# Fitting a minibinder to a helical oxidoreductase surface

How does a small protein cover exposed leucines and aromatic rings while accommodating the arginines and lysines among them? That is the problem posed by this largely helical site on a bacterial pyruvate/ketoisovalerate oxidoreductase catalytic domain-containing protein.

Target sequence: MTETTNLIFAGVGGQGVLLIAELTARAAVRAGFDVKQTEVHGVSQRGGSVESHVRFGPEVHSPLVIAGQADVVIGLEKLEGLRYASFVNPQSGTLLINDHEIIPGSVANAAERYPHHALDFLRAKGLKVVALPASQCARDLGDGRIANVIMLGAMSALLPRTPKEVWLATLNERIPEKHRALNLKAFETGRMSLTLPFAPSRREERREREGVGDG

Starting minibinder, 70 residues: NEDEDERIEKIYELVYDYLKENYPDYDVDDIDDELKEKVIDFLEEHGIYGVSKSIIEFILITLFSALKLF

Here is the predicted structure of the unmutated complex.
Amino acid sequence: MTETTNLIFAGVGGQGVLLIAELTARAAVRAGFDVKQTEVHGVSQRGGSVESHVRFGPEVHSPLVIAGQADVVIGLEKLEGLRYASFVNPQSGTLLINDHEIIPGSVANAAERYPHHALDFLRAKGLKVVALPASQCARDLGDGRIANVIMLGAMSALLPRTPKEVWLATLNERIPEKHRALNLKAFETGRMSLTLPFAPSRREERREREGVGDG
Amino acid sequence: NEDEDERIEKIYELVYDYLKENYPDYDVDDIDDELKEKVIDFLEEHGIYGVSKSIIEFILITLFSALKLF
Repeated sequence: MTETTNLIFAGVGGQGVLLIAELTARAAVRAGFDVKQTEVHGVSQRGGSVESHVRFGPEVHSPLVIAGQADVVIGLEKLEGLRYASFVNPQSGTLLINDHEIIPGSVANAAERYPHHALDFLRAKGLKVVALPASQCARDLGDGRIANVIMLGAMSALLPRTPKEVWLATLNERIPEKHRALNLKAFETGRMSLTLPFAPSRREERREREGVGDG
Repeated sequence: NEDEDERIEKIYELVYDYLKENYPDYDVDDIDDELKEKVIDFLEEHGIYGVSKSIIEFILITLFSALKLF
């Protein structure tokens, strides 16, 4: 059986989508896999959609992920992640979304409520959806631009065939020394978020407890 | 509040059924202003007003993904 891992990275220009796709491809090569990668840009490169496909396994013949076959779709921006949600394998895949900020329920407006309900709707249909406040975590660490590496760390926890030390070595090799310590901390922060129970001390208590995490 | 959350949940379910019946072969790449206007008109026919085109886009992206998956 040839087991290929299929990944889609989505966001908007300036969010570092291509960097984390590159880091993933490099990590997969370091782990000994055959890797194919492609980049797809929207009609306009200024502020437009950015998507990248990375596939890796023992033998990979094409860079493009087929709809319904992605093991992870990672969205650095919520709408762009939702745009590719249909690529997720509905039985085994994960939609991993940067939820820019946890919004208090008492002050949320319609522009924030509708996207939140979108994730819940997909969960109710059976899709595995993981949402992280990576942009807020990045600001708390001192630089909002590392939200992409926080999301990469989270994704790495979903990819057991690429061990943690491979990711760390890849970051050390690719990230300039000036920025390395912060990016390594961002990666660890994101990876740890997938291993911790839900505990949102700043959010209002949700009325549903069964099978529902903080979205 | 719970009334607004229930309203939003109803909007998602109404539009999902509408798309399943009238646009079963559409996907996220087929979303345009004409479709958004038709969905707004549909919601208004059901007494639901004030949903902006940008909100309709979020709804449509989600629902076409759900239709393709399930």

All structures and binding effects here are computed predictions, with no experiment behind them. The binder meets the target mainly through its first and third helices. Each candidate is made from, and compared with, the parent sequence, meaning the best design so far. Mutations are always in the binder and carry forward only where stated.

## L63F

L63, on helix 3, rests against target F121. The prediction for L63F is that binding is down. No reliable pose emerges for the mutant, so its contacts cannot tell us why.

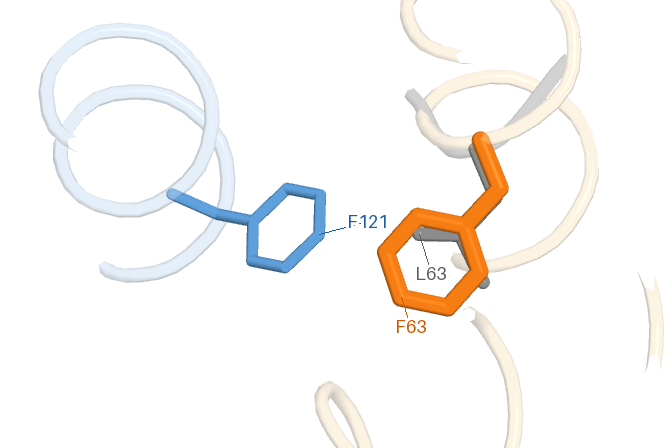
L63F beside target F121, with the old side chain gray, the new one orange and the target residue blue. These views use one predicted model apiece and draw its polar contacts as dashes; the discussion ignores those that don't recur across predictions.

## F64L

Neighboring F64 has no persistent contact with the target. What F64L does, basically, is leave predicted binding as it was. Leucine also stays out of the interface, and binder F70 loses its contact with target L127 at no apparent cost.

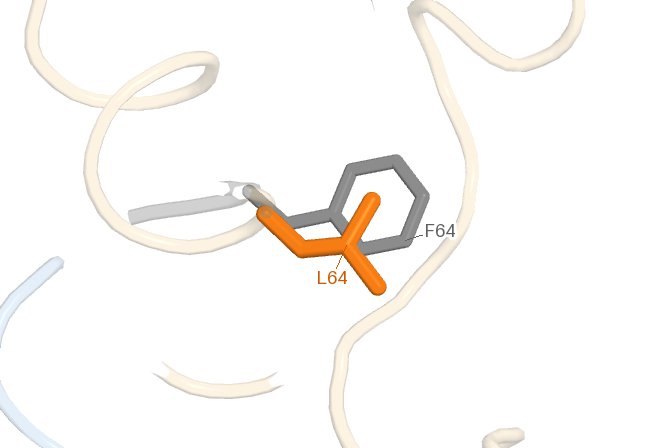
F64L, with no target residue near enough to draw.

## E2D

E2, at the start of helix 1, has no regular partner on the target. In the E2D variant, modelled binding is about as strong as in the parent sequence. The shorter acid keeps the charge and finds no partner either, although binder F70 picks up target G126.

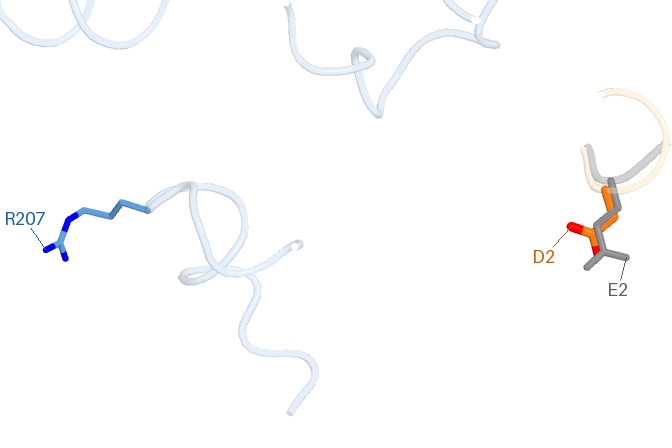
E2D with target R207.

## E57M

E57, on helix 3, makes no lasting target contact at this stage. Here E57M keeps computed binding steady. Methionine only grazes target R83, probably burying too little surface to matter.

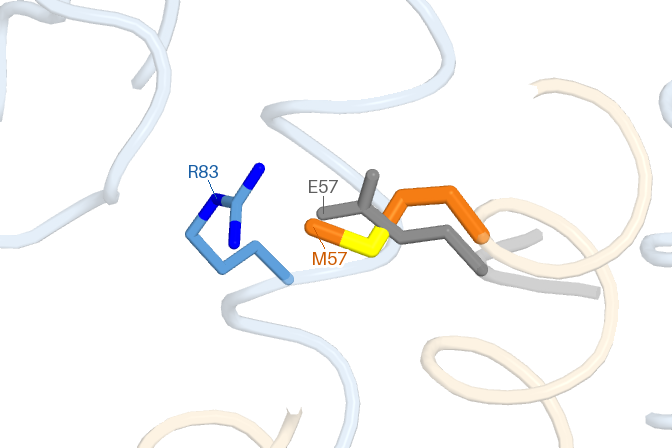
E57M with target R83.

## I61V

I61, on helix 3, sits against target L79, L82 and R83. The call for I61V is that predicted binding is up, and this candidate becomes the parent sequence. Valine keeps the same partners with one carbon fewer, and binder loop residue V28 now reaches R83. My inference is that a smaller nonpolar side chain lets the surfaces settle closer.

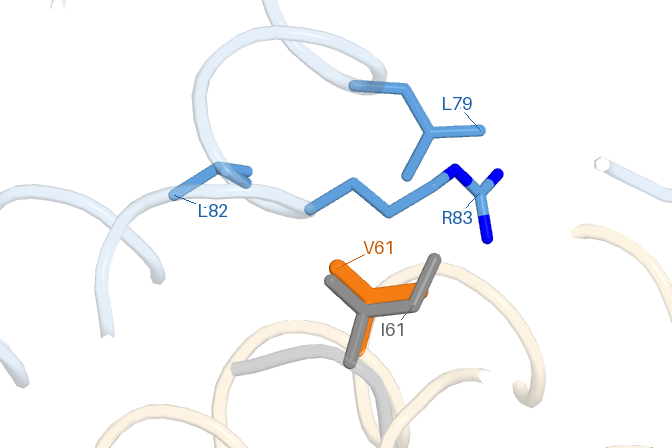
I61V with target L79, L82 and R83.

## N1Q

N1, at the binder's tip, just brushes target R113. Lengthening it to glutamine basically leaves expected binding where it was. The contact remains glancing, so the extra reach seems to offer little.

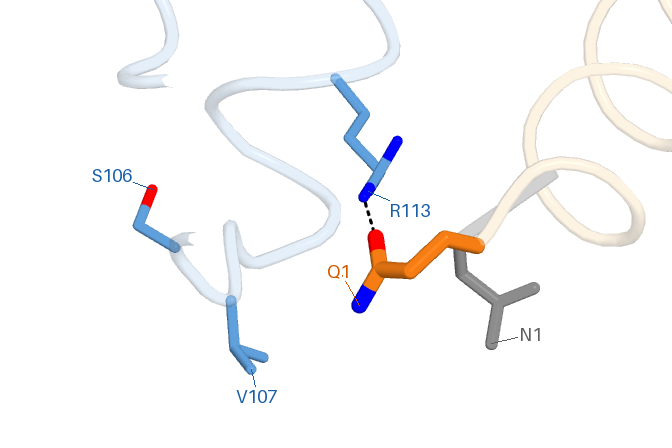
N1Q with target S106, V107 and R113.

## E4M, D5N and L69F

On helix 1, E4 skims target R113, while D5 forms a salt bridge to R113 and both touches and hydrogen-bonds to target H117. On helix 3, L69 lies against target S86, P90 and L127. In the triple variant, predicted binding is weaker than in the parent sequence.

M4 leans on R113, and N5 keeps its H117 interactions but loses the salt bridge. F69 trades S86 for target A85 and V88, and binder E9 leaves H117. The missing charge pair is a plausible cause, but no mutation can be blamed individually.

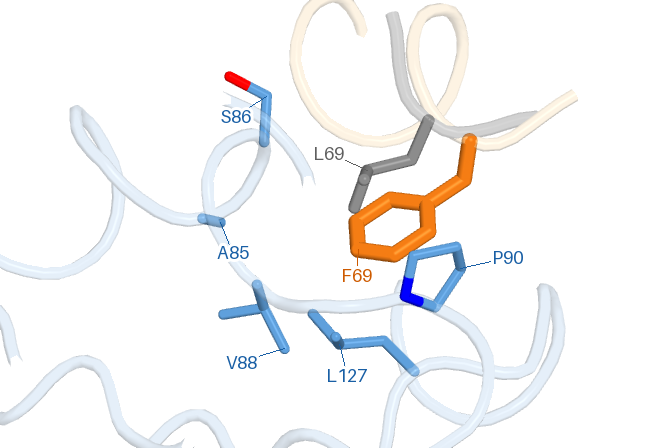
L69F with target A85, S86, V88, P90 and L127.

## E57K

In the current parent sequence, E57 forms a salt bridge with target R83. Here E57K holds modelled binding steady. Lysine puts a positive charge near R83 but also lies along target L79. Those effects may cancel, or, given the methionine result, this position may simply contribute little.

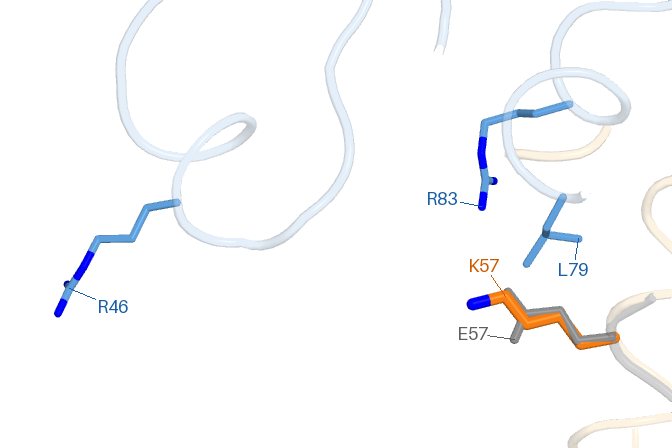
E57K with target R46, L79 and R83.

## I55Q

I55, on helix 3, contacts the target's Y114. For I55Q, computed binding is up, so the mutation joins I61V in the parent sequence. Glutamine touches the same tyrosine, which leaves the gain unexplained by contacts. Perhaps the position is partly exposed to water and suits a polar group.

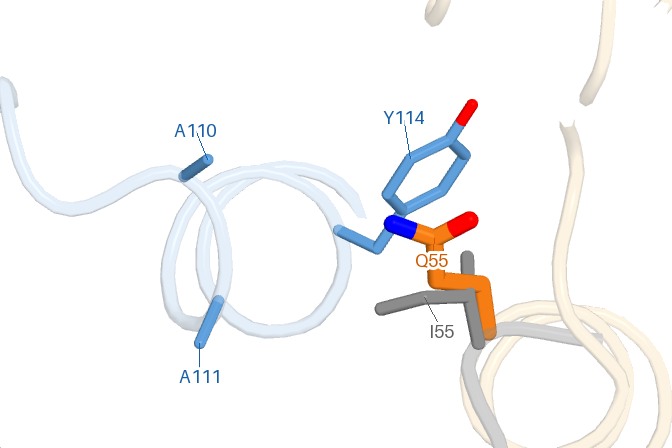
I55Q with target A110, A111 and Y114.

## F58Y

F58, on helix 3, nestles among target K78, L79, L82 and P115. What the added hydroxyl does, basically, is leave predicted binding unchanged. Tyrosine retains all those partners, while binder I11 loses target Y114. The shared ring presumably does the work.

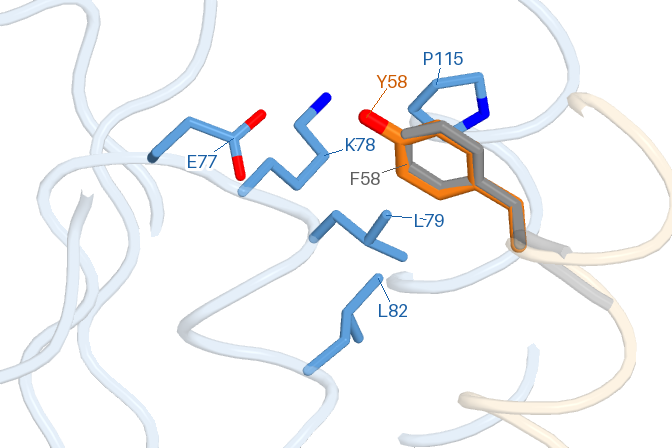
F58Y with target E77, K78, L79, L82 and P115.

## Q55D

Q55 rests on target Y114. In the Q55D variant, binding is expected to be about as strong as in the parent sequence, which keeps its glutamine. Aspartate also touches Y114. That an acid does as well as an amide fits a general preference for polarity here.

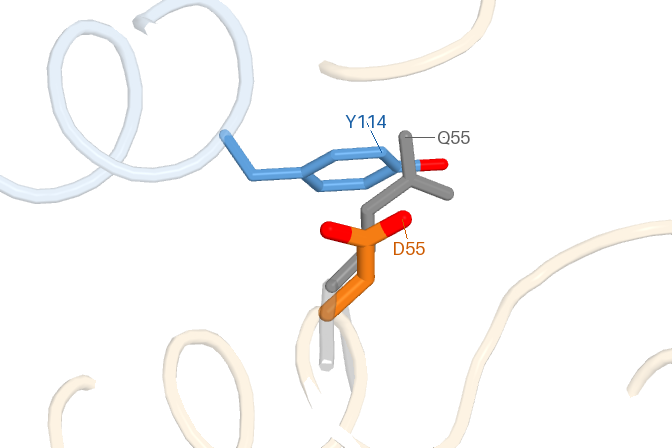
Q55D with target Y114.

## L69E

L69 lays the end of helix 3 against target S86, P90 and L127. Here L69E lowers predicted binding sharply. Glutamate manages only a faint contact with P90, and binder F58 loses target K78. A carboxylate is costly to strip of water, and this largely nonpolar patch probably offers nothing in return.

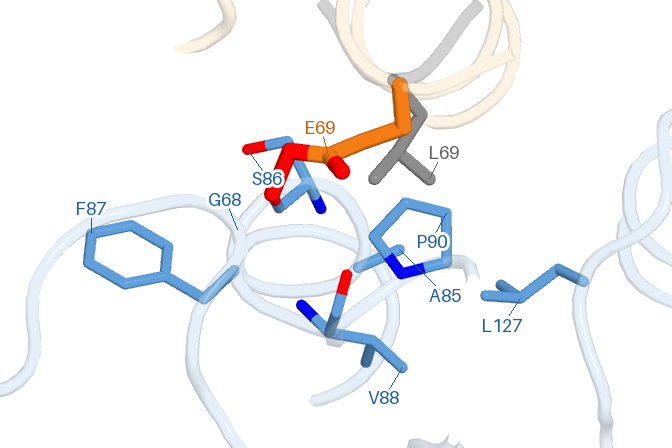
L69E with nearby target residues, including S86, P90 and L127.

## I8Y

I8, on helix 1, fits among target R113, Y114 and H117. The call for I8Y is that modelled binding is down. Tyrosine keeps only H117, and the disturbance spreads along the binder helix: D5 loses its salt bridge to R113, E9 leaves H117, and I11 leaves Y114. The ring is likely too bulky for the helix to seat as before.

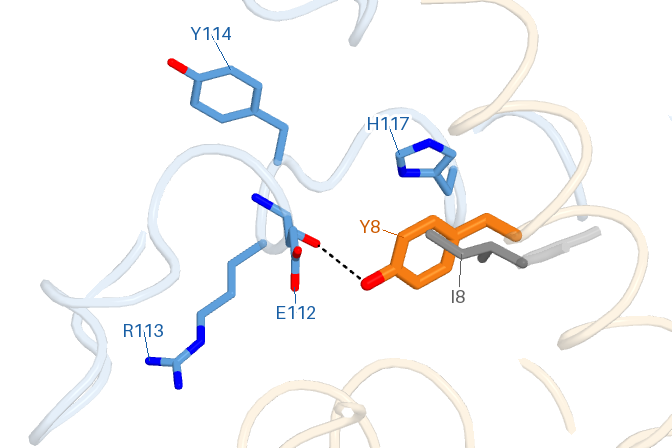
I8Y with target E112, R113, Y114 and H117.

## Y12F

One turn along, Y12 contacts target H117, A118 and F121 and hydrogen-bonds to the backbone of target Y114. What Y12F does is boost predicted binding, and it enters the parent sequence. Phenylalanine keeps the ring contacts without the hydrogen bond, while binder I11 loses Y114. I suspect that the bond did not repay the cost of taking the hydroxyl out of water.

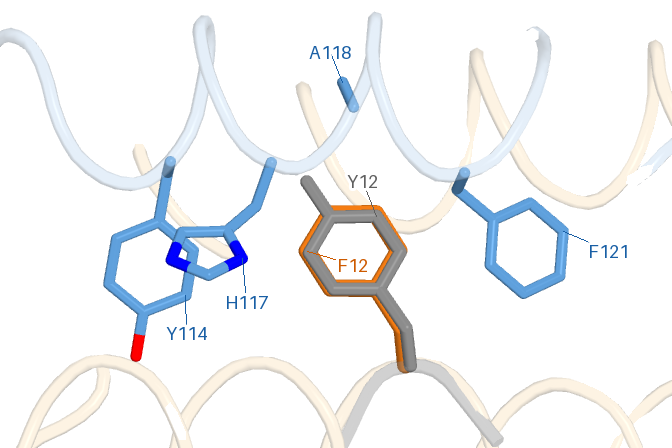
Y12F with target Y114, H117, A118 and F121.

## V61D

V61 sits against target L79, L82 and R83. In the V61D variant, computed binding is far weaker than in the parent sequence. Aspartate finds no stable contact, even with R83 nearby. Binder V28 loses R83, and binder E57 loses both L79 and its R83 salt bridge.

New contacts, from binder E13 to target F121 and binder F58 to target Y114 and A118, do not compensate. Taken with I61V, this suggests that the leucines favor a compact, nonpolar partner.

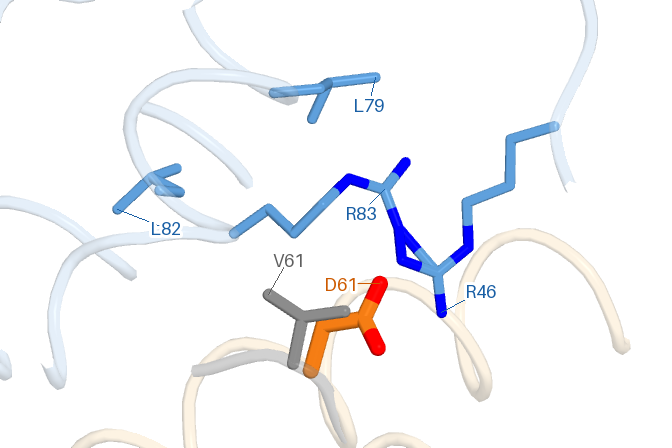
V61D with target R46, L79, L82 and R83.

## T62M

T62, on helix 3, tucks against target A118, F121 and L122. Here T62M greatly lowers expected binding. Methionine keeps A118 and reaches target L82 but gives up F121 and L122. Binder F12 gains target Y114, yet binder V28, E57 and F58 lose target R83, L79 and L82, respectively. The longer chain probably overfills a tight space and displaces its neighbors.

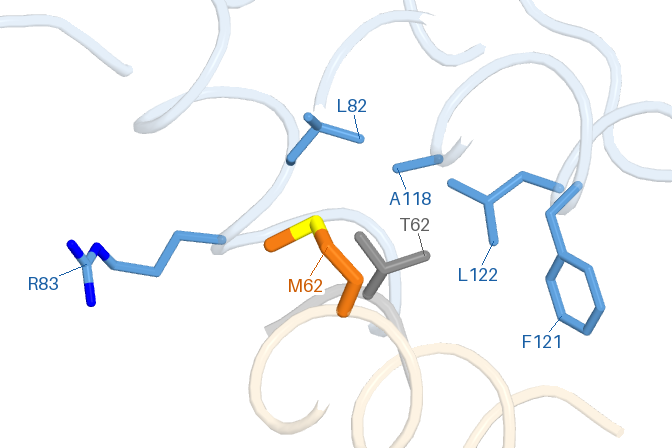
T62M with target L82, R83, A118, F121 and L122.

## E9D, F58Y and S65A

E9, on helix 1, touches target H117. On helix 3, F58 contacts target K78, L79, L82 and P115, while S65 rests on target A85 and S86 and hydrogen-bonds to the L82 backbone. For this combination, predicted binding is up, and all three mutations are kept.

D9 now hydrogen-bonds to H117, Y58 retains the ring's partners except K78, and A65 stays against A85 and S86 without the backbone bond. F58Y alone was neutral in an earlier parent sequence, so the new hydrogen bond or alanine's helix-forming tendency may be responsible, but the contributions cannot be separated.

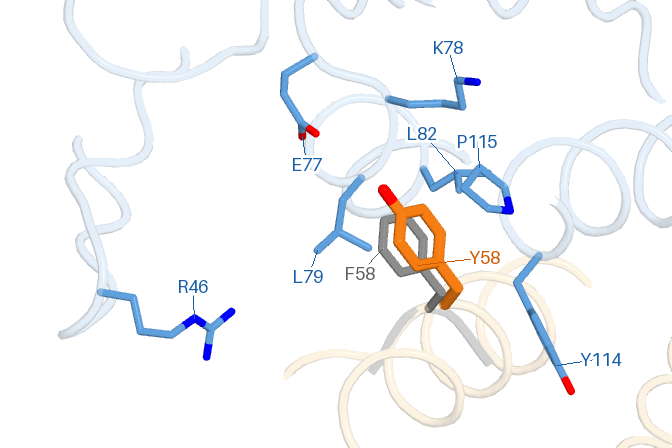
F58Y with nearby target residues, including K78, L79, L82 and P115.

## The resulting design: E9D, Y12F, I55Q, F58Y, V61 from I61V, and S65A

The best design overall is predicted to bind far better than the starting one, and its interface is modelled with confidence.

Final sequence: NEDEDERIDKIFELVYDYLKENYPDYDVDDIDDELKEKVIDFLEEHGIYGVSKSQIEYILVTLFAALKLF

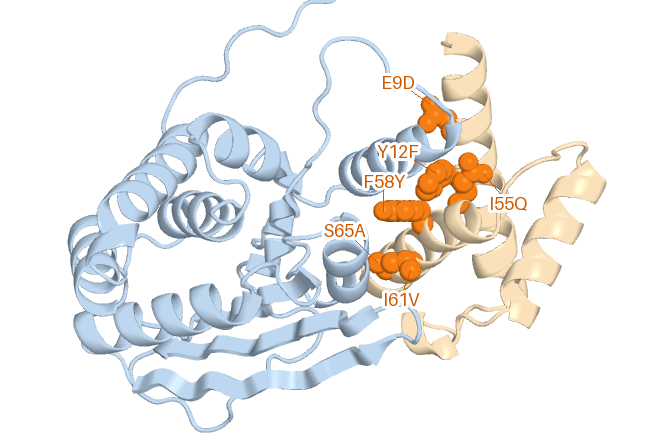
The final complex, with the target pale blue, the binder pale orange and side chains that differ from the start as orange spheres.

The predictions favor closely fitted, mostly nonpolar side chains along binder helix 3. Position 61 does best with valine against target L79 and L82, and position 62 prefers compact threonine to methionine against target A118, F121 and L122. Position 58 accepts phenylalanine or tyrosine, and leucine at 69 suits target P90 and L127. Position 55, beside target Y114, prefers a polar residue.

On helix 1, they favor isoleucine at 8 and phenylalanine at 12, covering the target around Y114, H117 and F121. Binder D5 pairs with target R113, and both D5 and D9 hydrogen-bond to H117, although neither position was changed alone. Binder positions 1, 2, 57 and 64 tolerate the substitutions tried.

The things to avoid, by these predictions, are extra bulk at 8, 62 and 63 and a carboxylate at 61 or 69. Even with a target arginine close by, an acid is a poor substitute for a nonpolar side chain that covers the leucines.